# A minibinder for a phage tail assembly chaperone

The target is a Comamonadaceae protein annotated as phage tail assembly chaperone E, or 41 or 14. Its binding site is mostly helical, with nonpolar side chains interspersed with polar and charged ones.

Target sequence: MTTEKTTATAAQTDQAATGRPTVPVPLQTPIVRNGQTINTLHLMRPRTGDLRGVLLLELAHMKVDAVAMVLPRIACPTIIKAEVEALDPADLMACAVEVAAFLAPKALLESLNA

The binder has 80 residues and faces the site mainly with its second and third helices.

Starting sequence: SARRDIEAAIREVEREIPGSSRTARNVFAAIADHFRRAGATREQIVVLILGLEAFLENFDLSPRVRRLTRELIRVARRYA

Co-folded model of the target and the binder:
Amino acid sequence: MTTEKTTATAAQTDQAATGRPTVPVPLQTPIVRNGQTINTLHLMRPRTGDLRGVLLLELAHMKVDAVAMVLPRIACPTIIKAEVEALDPADLMACAVEVAAFLAPKALLESLNA
Amino acid sequence: SARRDIEAAIREVEREIPGSSRTARNVFAAIADHFRRAGATREQIVVLILGLEAFLENFDLSPRVRRLTRELIRVARRYA
Repeated sequence: MTTEKTTATAAQTDQAATGRPTVPVPLQTPIVRNGQTINTLHLMRPRTGDLRGVLLLELAHMKVDAVAMVLPRIACPTIIKAEVEALDPADLMACAVEVAAFLAPKALLESLNA
Repeated sequence: SARRDIEAAIREVEREIPGSSRTARNVFAAIADHFRRAGATREQIVVLILGLEAFLENFDLSPRVRRLTRELIRVARRYA
């Protein structure tokens, strides 16, 4: 078992399994769990189901609670809420800007008007 | 151009931000790096503005860094 194989397989599996566009977010503080080190999160473009219960305006404004709700639903490899809450604030913000970039022009335009 | 003007304003913040906490420096860097990678489209300029507003809202920053960040937002808004 090699770290390179595991990391490459996880990244390829996420892209291949969904066919959805993803963006990489390199982590300053890797997530370490169960003998696995996650150095990069790959964020999928959210679908409507991924946004259930989340206020889009709060997500567009990068509110921490909104980002923490969405990340477990779109991150590859899969992460849990406790891991999101333990992220370095810079890593969380890097994820937040990528999520905001995925939100269609509608959400961005609504944020400008607010 | 939008890219040139916004980049110059980012560099003004970068000159002052080393006196800030490690967290504040790294958060600003994440926002700036995203913009640099994504380019100066209208959508990405809006993402930059929103990230900078979140930065101002959530981190304790010196008056000078706060002022330069607000200037950066004003510059970016001209192109949004």

The structures and all effects on binding described here are a prediction model's presumably sensible guesses, and none has been measured. Each mutant is made from the best design so far, called the parent sequence, and compared with it.

## Along the second and third helices

How does the binder fare with R42Y and A54Y, both in its third helix?

The mutant scores far below the parent sequence. Tyr42 lies against target Lys106, whereas the arginine met Leu109, and Tyr54 presses on target Met62 and Met93, which alanine only grazed. Binder Asn26 also loses target Gln28, and binder Val46 loses target Leu108. The rings may shift the binder, though neither can be blamed alone.

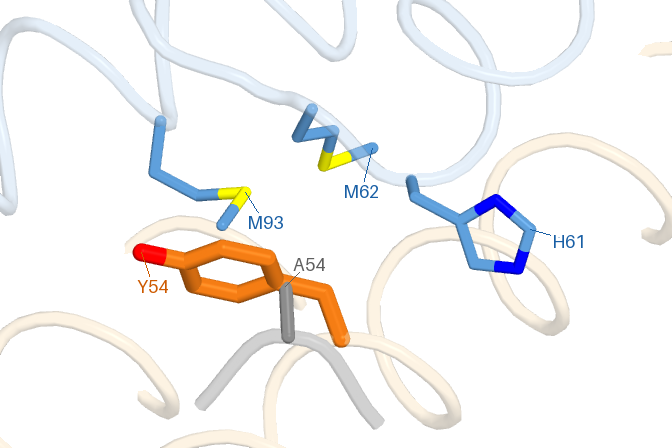
A54Y is shown with the old side chain in gray, the new one in orange, and target His61, Met62 and Met93 in blue. The close-ups each come from a single predicted structure, whose polar contacts are dashed; the text follows the consensus of the predictions, so the two can differ.

What happens when H34N in the second helix accompanies V46M in the third?

This pair scores far below the parent sequence. Binder His34 rests on target Val97 and hydrogen-bonds to Glu98, but the shorter asparagine hardly reaches the target. Position 46 meanwhile trades target Leu108 and Leu112 for Leu109. Either change could be costly.

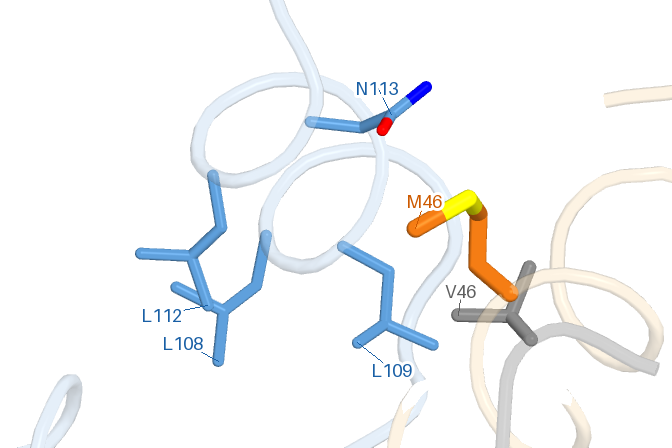
V46M appears beside target Leu108, Leu109, Leu112 and Asn113.

What does H34M do on its own?

It scores far below the parent sequence. The mutant cannot be placed reliably on the target, so its contacts are unknown. A flexible methionine may be a poor substitute for a flat ring beside target Val97.

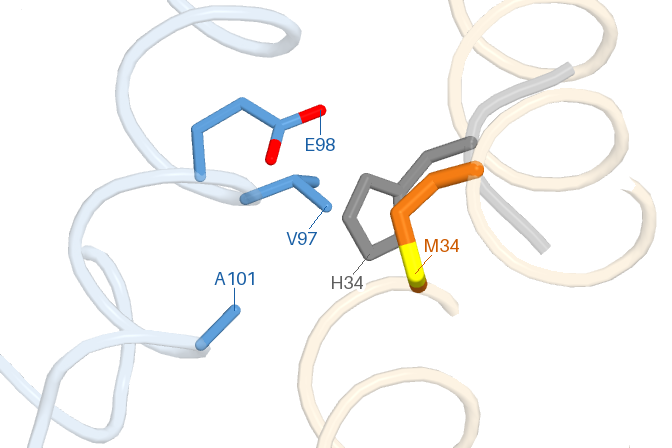
H34M is drawn with target Val97, Glu98 and Ala101.

How about A30L in the second helix with R77Y in the fourth?

Together they score far below the parent sequence, and the predicted binding position is uncertain. Binder Ala30 sits against target Ala94, where leucine may lack room, while binder Arg77 only brushes target Leu112. Crowding at position 30 is plausible, but the tyrosine could contribute.

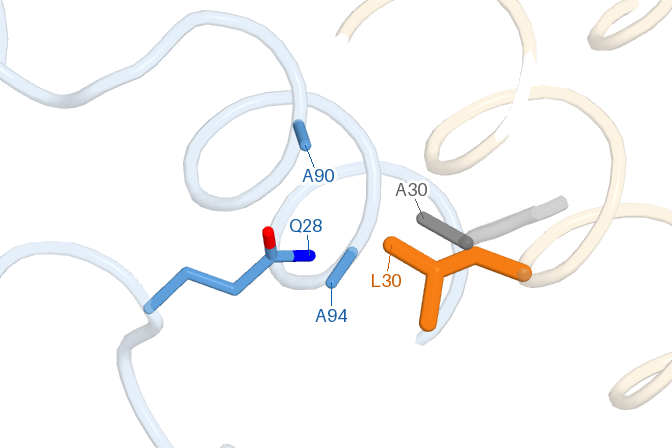
A30L is shown near target Gln28, Ala90 and Ala94.

What comes of combining H34I and R42W?

The combination scores far below the parent sequence, with no dependable model of the complex. Isoleucine cannot make histidine's hydrogen bond to target Glu98, and a bulky tryptophan replaces the flexible arginine beside target Leu109. Their effects cannot be separated.

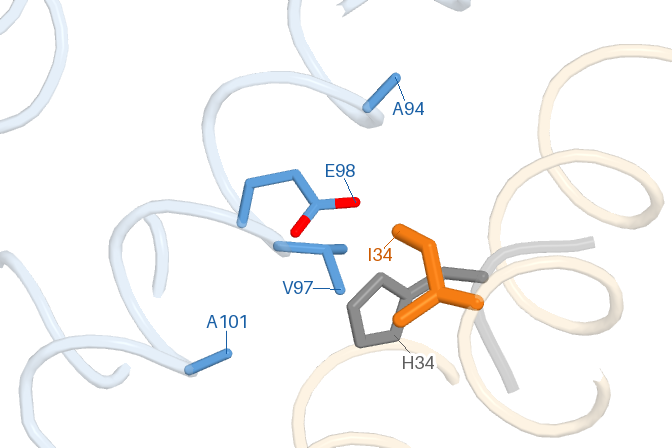
H34I appears with target Ala94, Val97, Glu98 and Ala101.

Where does T23W, early in the second helix, leave the design?

It scores far below the parent sequence. Threonine and tryptophan both touch target Pro89, so the contacts do not explain the drop. The large, rigid ring may be hard to accommodate.

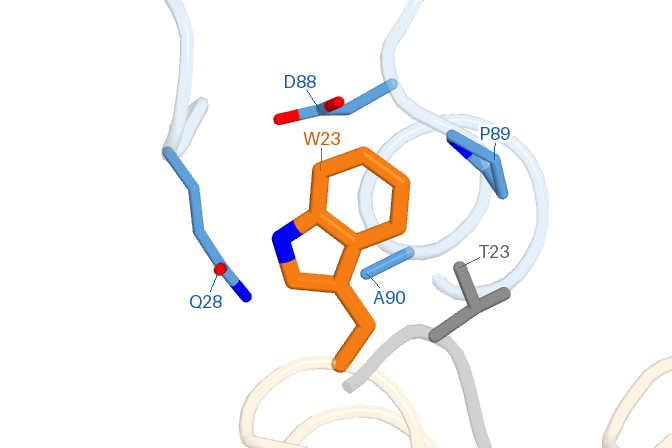
T23W is drawn among target Gln28, Asp88, Pro89 and Ala90.

What is the effect of V27A and H34Y, both in the second helix?

This mutant scores far above the parent sequence and takes its place. Ala27 keeps valine's contacts with target Ala90 and Met93 but releases Pro89. Tyr34 gives up the hydrogen bond to target Glu98 and lies across Val97 and Ala101. Binder Thr23 also exchanges its packing against target Pro89 for a hydrogen bond to Asp88. The smaller residue at 27 may let the helix settle, and the larger ring may cover more nonpolar surface, but neither is tested alone.

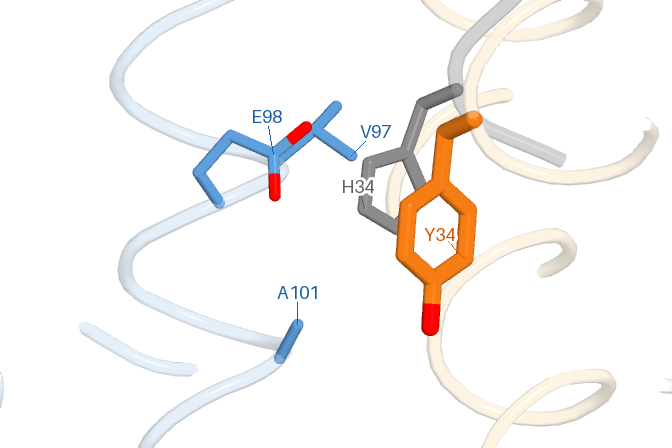
H34Y is shown alongside target Val97, Glu98 and Ala101.

## Around target Met93 and Met62

How does the second helix respond to I31K?

The mutant scores far below the parent sequence and has no clear placement on the target. Binder Ile31 lies against target Met93, so lysine probably brings a charge into a greasy spot where it cannot stay hydrated.

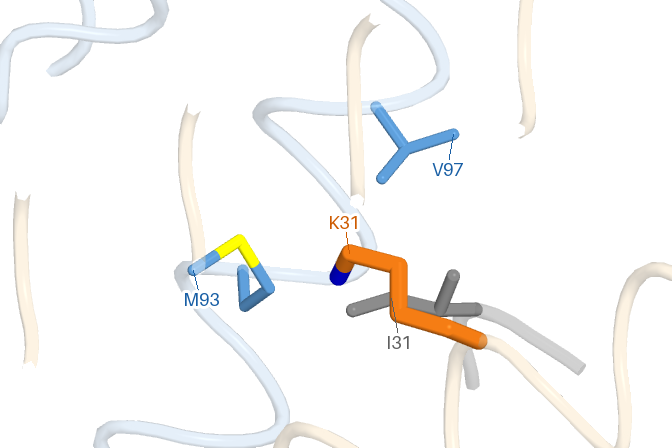
I31K appears with target Met93 and Val97.

What if two alanines become leucines, through A27L and A54L?

The result scores far below the parent sequence, and its bound arrangement is unresolved. Both alanines touch target Met93 in the parent sequence, with position 27 also meeting target Ala90 and position 54 meeting target Met62. Leucine may overfill either space.

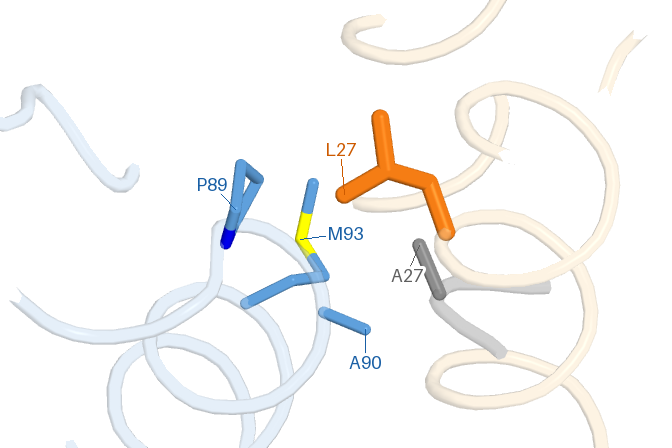
A27L is drawn beside target Pro89, Ala90 and Met93.

And A54K by itself?

It scores below the parent sequence. Lysine still contacts target Met62 and Met93, but the salt bridge from binder Glu57 to target Lys63 disappears. A long, positive side chain may sit poorly next to two methionines and another lysine.

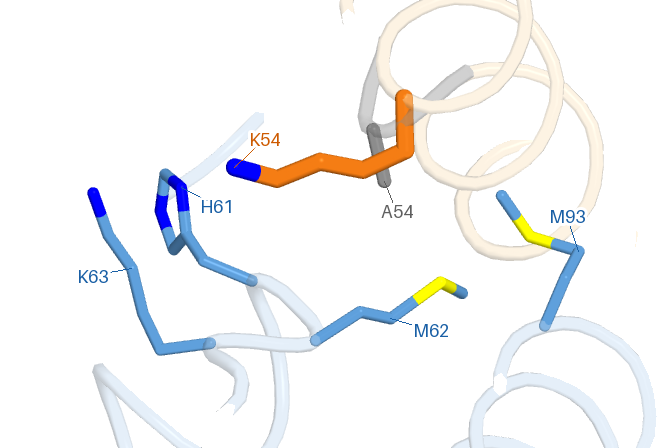
A54K is shown with target His61, Met62, Lys63 and Met93.

## Near the target loops at Lys63 and Asp88

What does E57V, late in the third helix, change?

The mutant scores about level with the parent sequence and is not carried forward. Valine gives up the salt bridge to target Lys63 and finds no lasting partner. That bridge therefore seems dispensable, and its loss is unlikely to explain the A54K result alone.

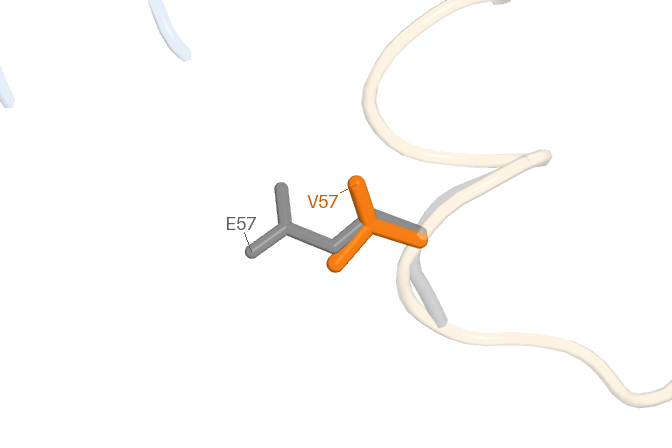
E57V is shown with the old binder laid onto the new pose, and no target residue is near enough to draw.

How does T23F compare?

It scores far below the parent sequence, and no trustworthy pose emerges. Binder Thr23 hydrogen-bonds to target Asp88 and the backbone of Ala90, which a phenylalanine side chain cannot do. Taken with T23W, this suggests that aromatic bulk fits badly here.

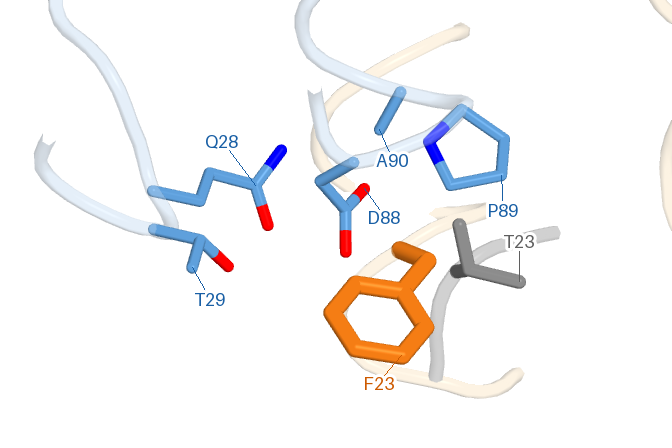
T23F appears among target Gln28, Thr29, Asp88, Pro89 and Ala90.

What follows from E57L together with F59Y in the adjoining loop?

The pair scores far below the parent sequence. Leu57 has no stable partner, and Tyr59 only skims target Met93, whereas phenylalanine rested on Pro89. Binder Thr23 loses its bond to target Asp88, and binder Ala27 loses target Ala90 and Met93. Since E57V is tolerated, suspicion falls on the tyrosine's added hydroxyl, although the leucine is not cleared.

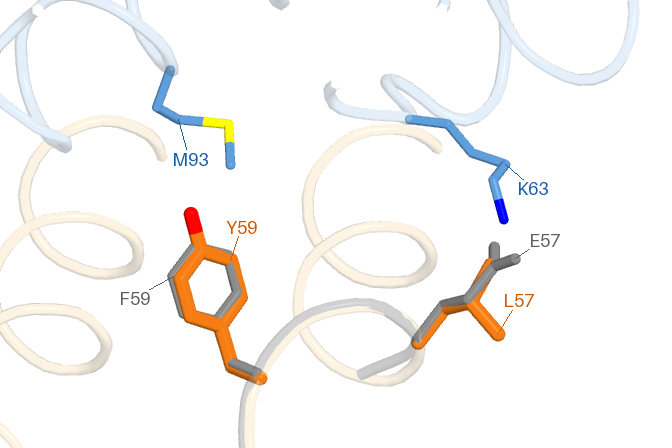
F59Y and E57L are drawn with target Lys63 and Met93, with the old binder laid onto the new pose.

## Along the target helix bearing Pro105 and Ser111

What does E43A do in the third helix?

It scores above the parent sequence and is carried forward. Glutamate makes only glancing contact with target Ala104 and Pro105, while alanine nestles against Pro105. Binder Arg42 and Ile49 gain contacts with target Leu109 and Leu112, respectively. A small, uncharged, helix-favoring residue probably suits this nonpolar stretch.

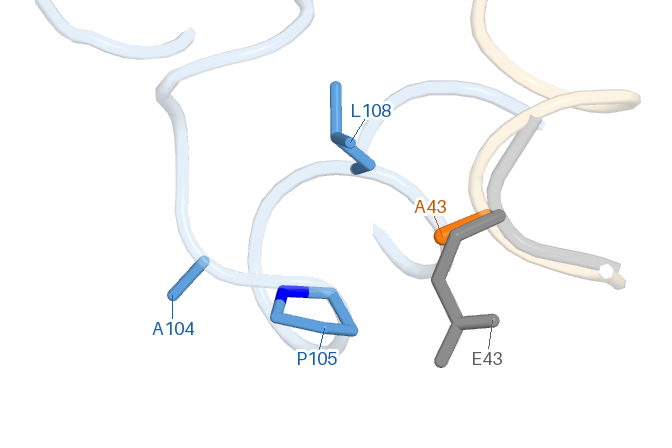
E43A is shown next to target Ala104, Pro105 and Leu108.

How does the design fare with Y34H plus L50N in the third helix?

Scoring above the parent sequence, this mutant replaces it. His34 keeps target Val97 and regains the hydrogen bond to Glu98, leaving Ala101. Where Leu50 simply touched target Ala60, Asn50 contacts Ala60 and His61 and hydrogen-bonds to the Ala60 backbone and Ser111. Binder Val46 gains target Leu109, while binder Val47 loses target Ala100 and binder Ala54 loses both target methionines. Satisfying polar groups with the new amide may outweigh those losses, but the credit belongs to the pair.

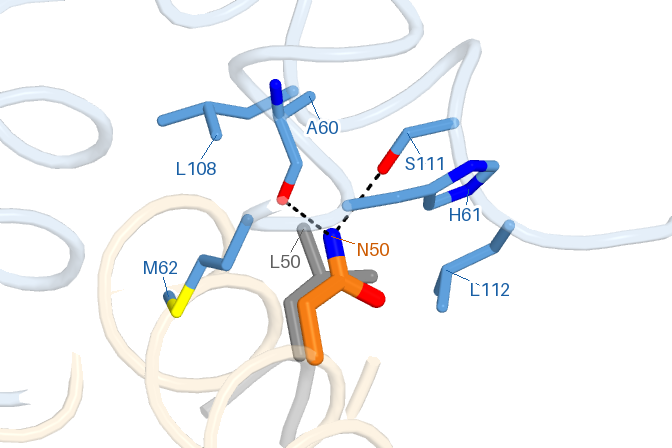
L50N appears with target Ala60, His61, Met62, Leu108, Ser111 and Leu112.

## Beside target Asp88 and Pro89

What happens with T23M?

The mutant scores about the same as the parent sequence, which keeps its threonine. Methionine replaces the hydrogen bonds with packing against target Asp88 and Pro89. Binder Arg22 gains a salt bridge to target Asp88, and binder Ala54 and Phe59 pick up target Met93. A flexible chain apparently adapts where aromatic rings cannot, and the new contacts may offset the lost bonds.

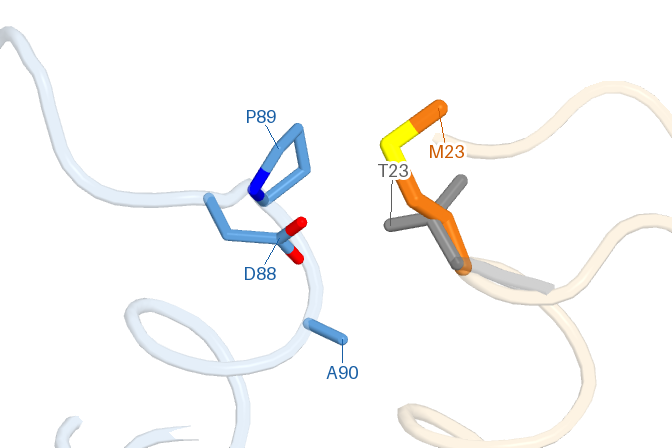
T23M is drawn beside target Asp88, Pro89 and Ala90.

## The whole interface

The best design carries V27A, E43A and L50N, with histidine restored at position 34. It scores far above the starting sequence, and its interface is predicted with confidence.

Final sequence: SARRDIEAAIREVEREIPGSSRTARNAFAAIADHFRRAGATRAQIVVLINGLEAFLENFDLSPRVRRLTRELIRVARRYA

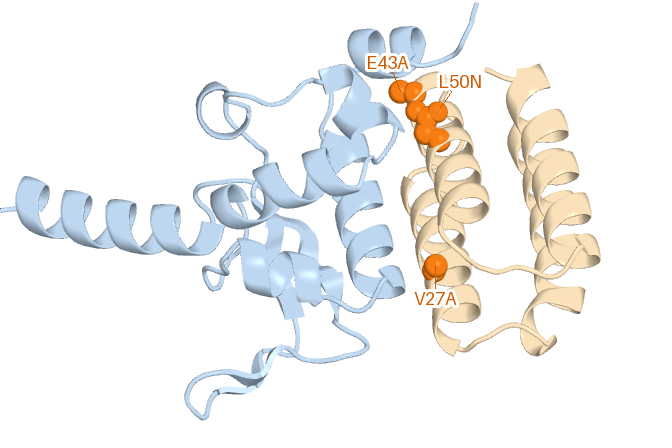
The final complex shows the target in pale blue and the binder in pale orange, with side chains that differ from the start as orange spheres.

What does this target want from a binder?

On the binder's second helix, the predictions favor small residues at 27 and 30 and a nonpolar Ile31, which together cover target Ala90, Met93 and Ala94. Position 34 does best with a ring, histidine or tyrosine, against target Val97, while binder Arg37 pairs with target Glu98. Position 23 accepts threonine or methionine.

On the third helix, the favored design sets Ala43 against target Pro105 and lays Arg42, Val46, Val47 and Ile49 along target Leu108, Leu109 and Leu112. Binder Asn50 supplies hydrogen bonds to target Ala60 and Ser111, and Phe59 in the following binder loop covers target Pro89. The salt bridge from position 57 appears optional.

The predictions argue against aromatic residues at 23, lysine at 31 or 54, and methionine at 34. With less certainty, because these mutations come in pairs, they also disfavor bulky residues at 27, 30 and 54, aromatics at 42, and tyrosine at 59.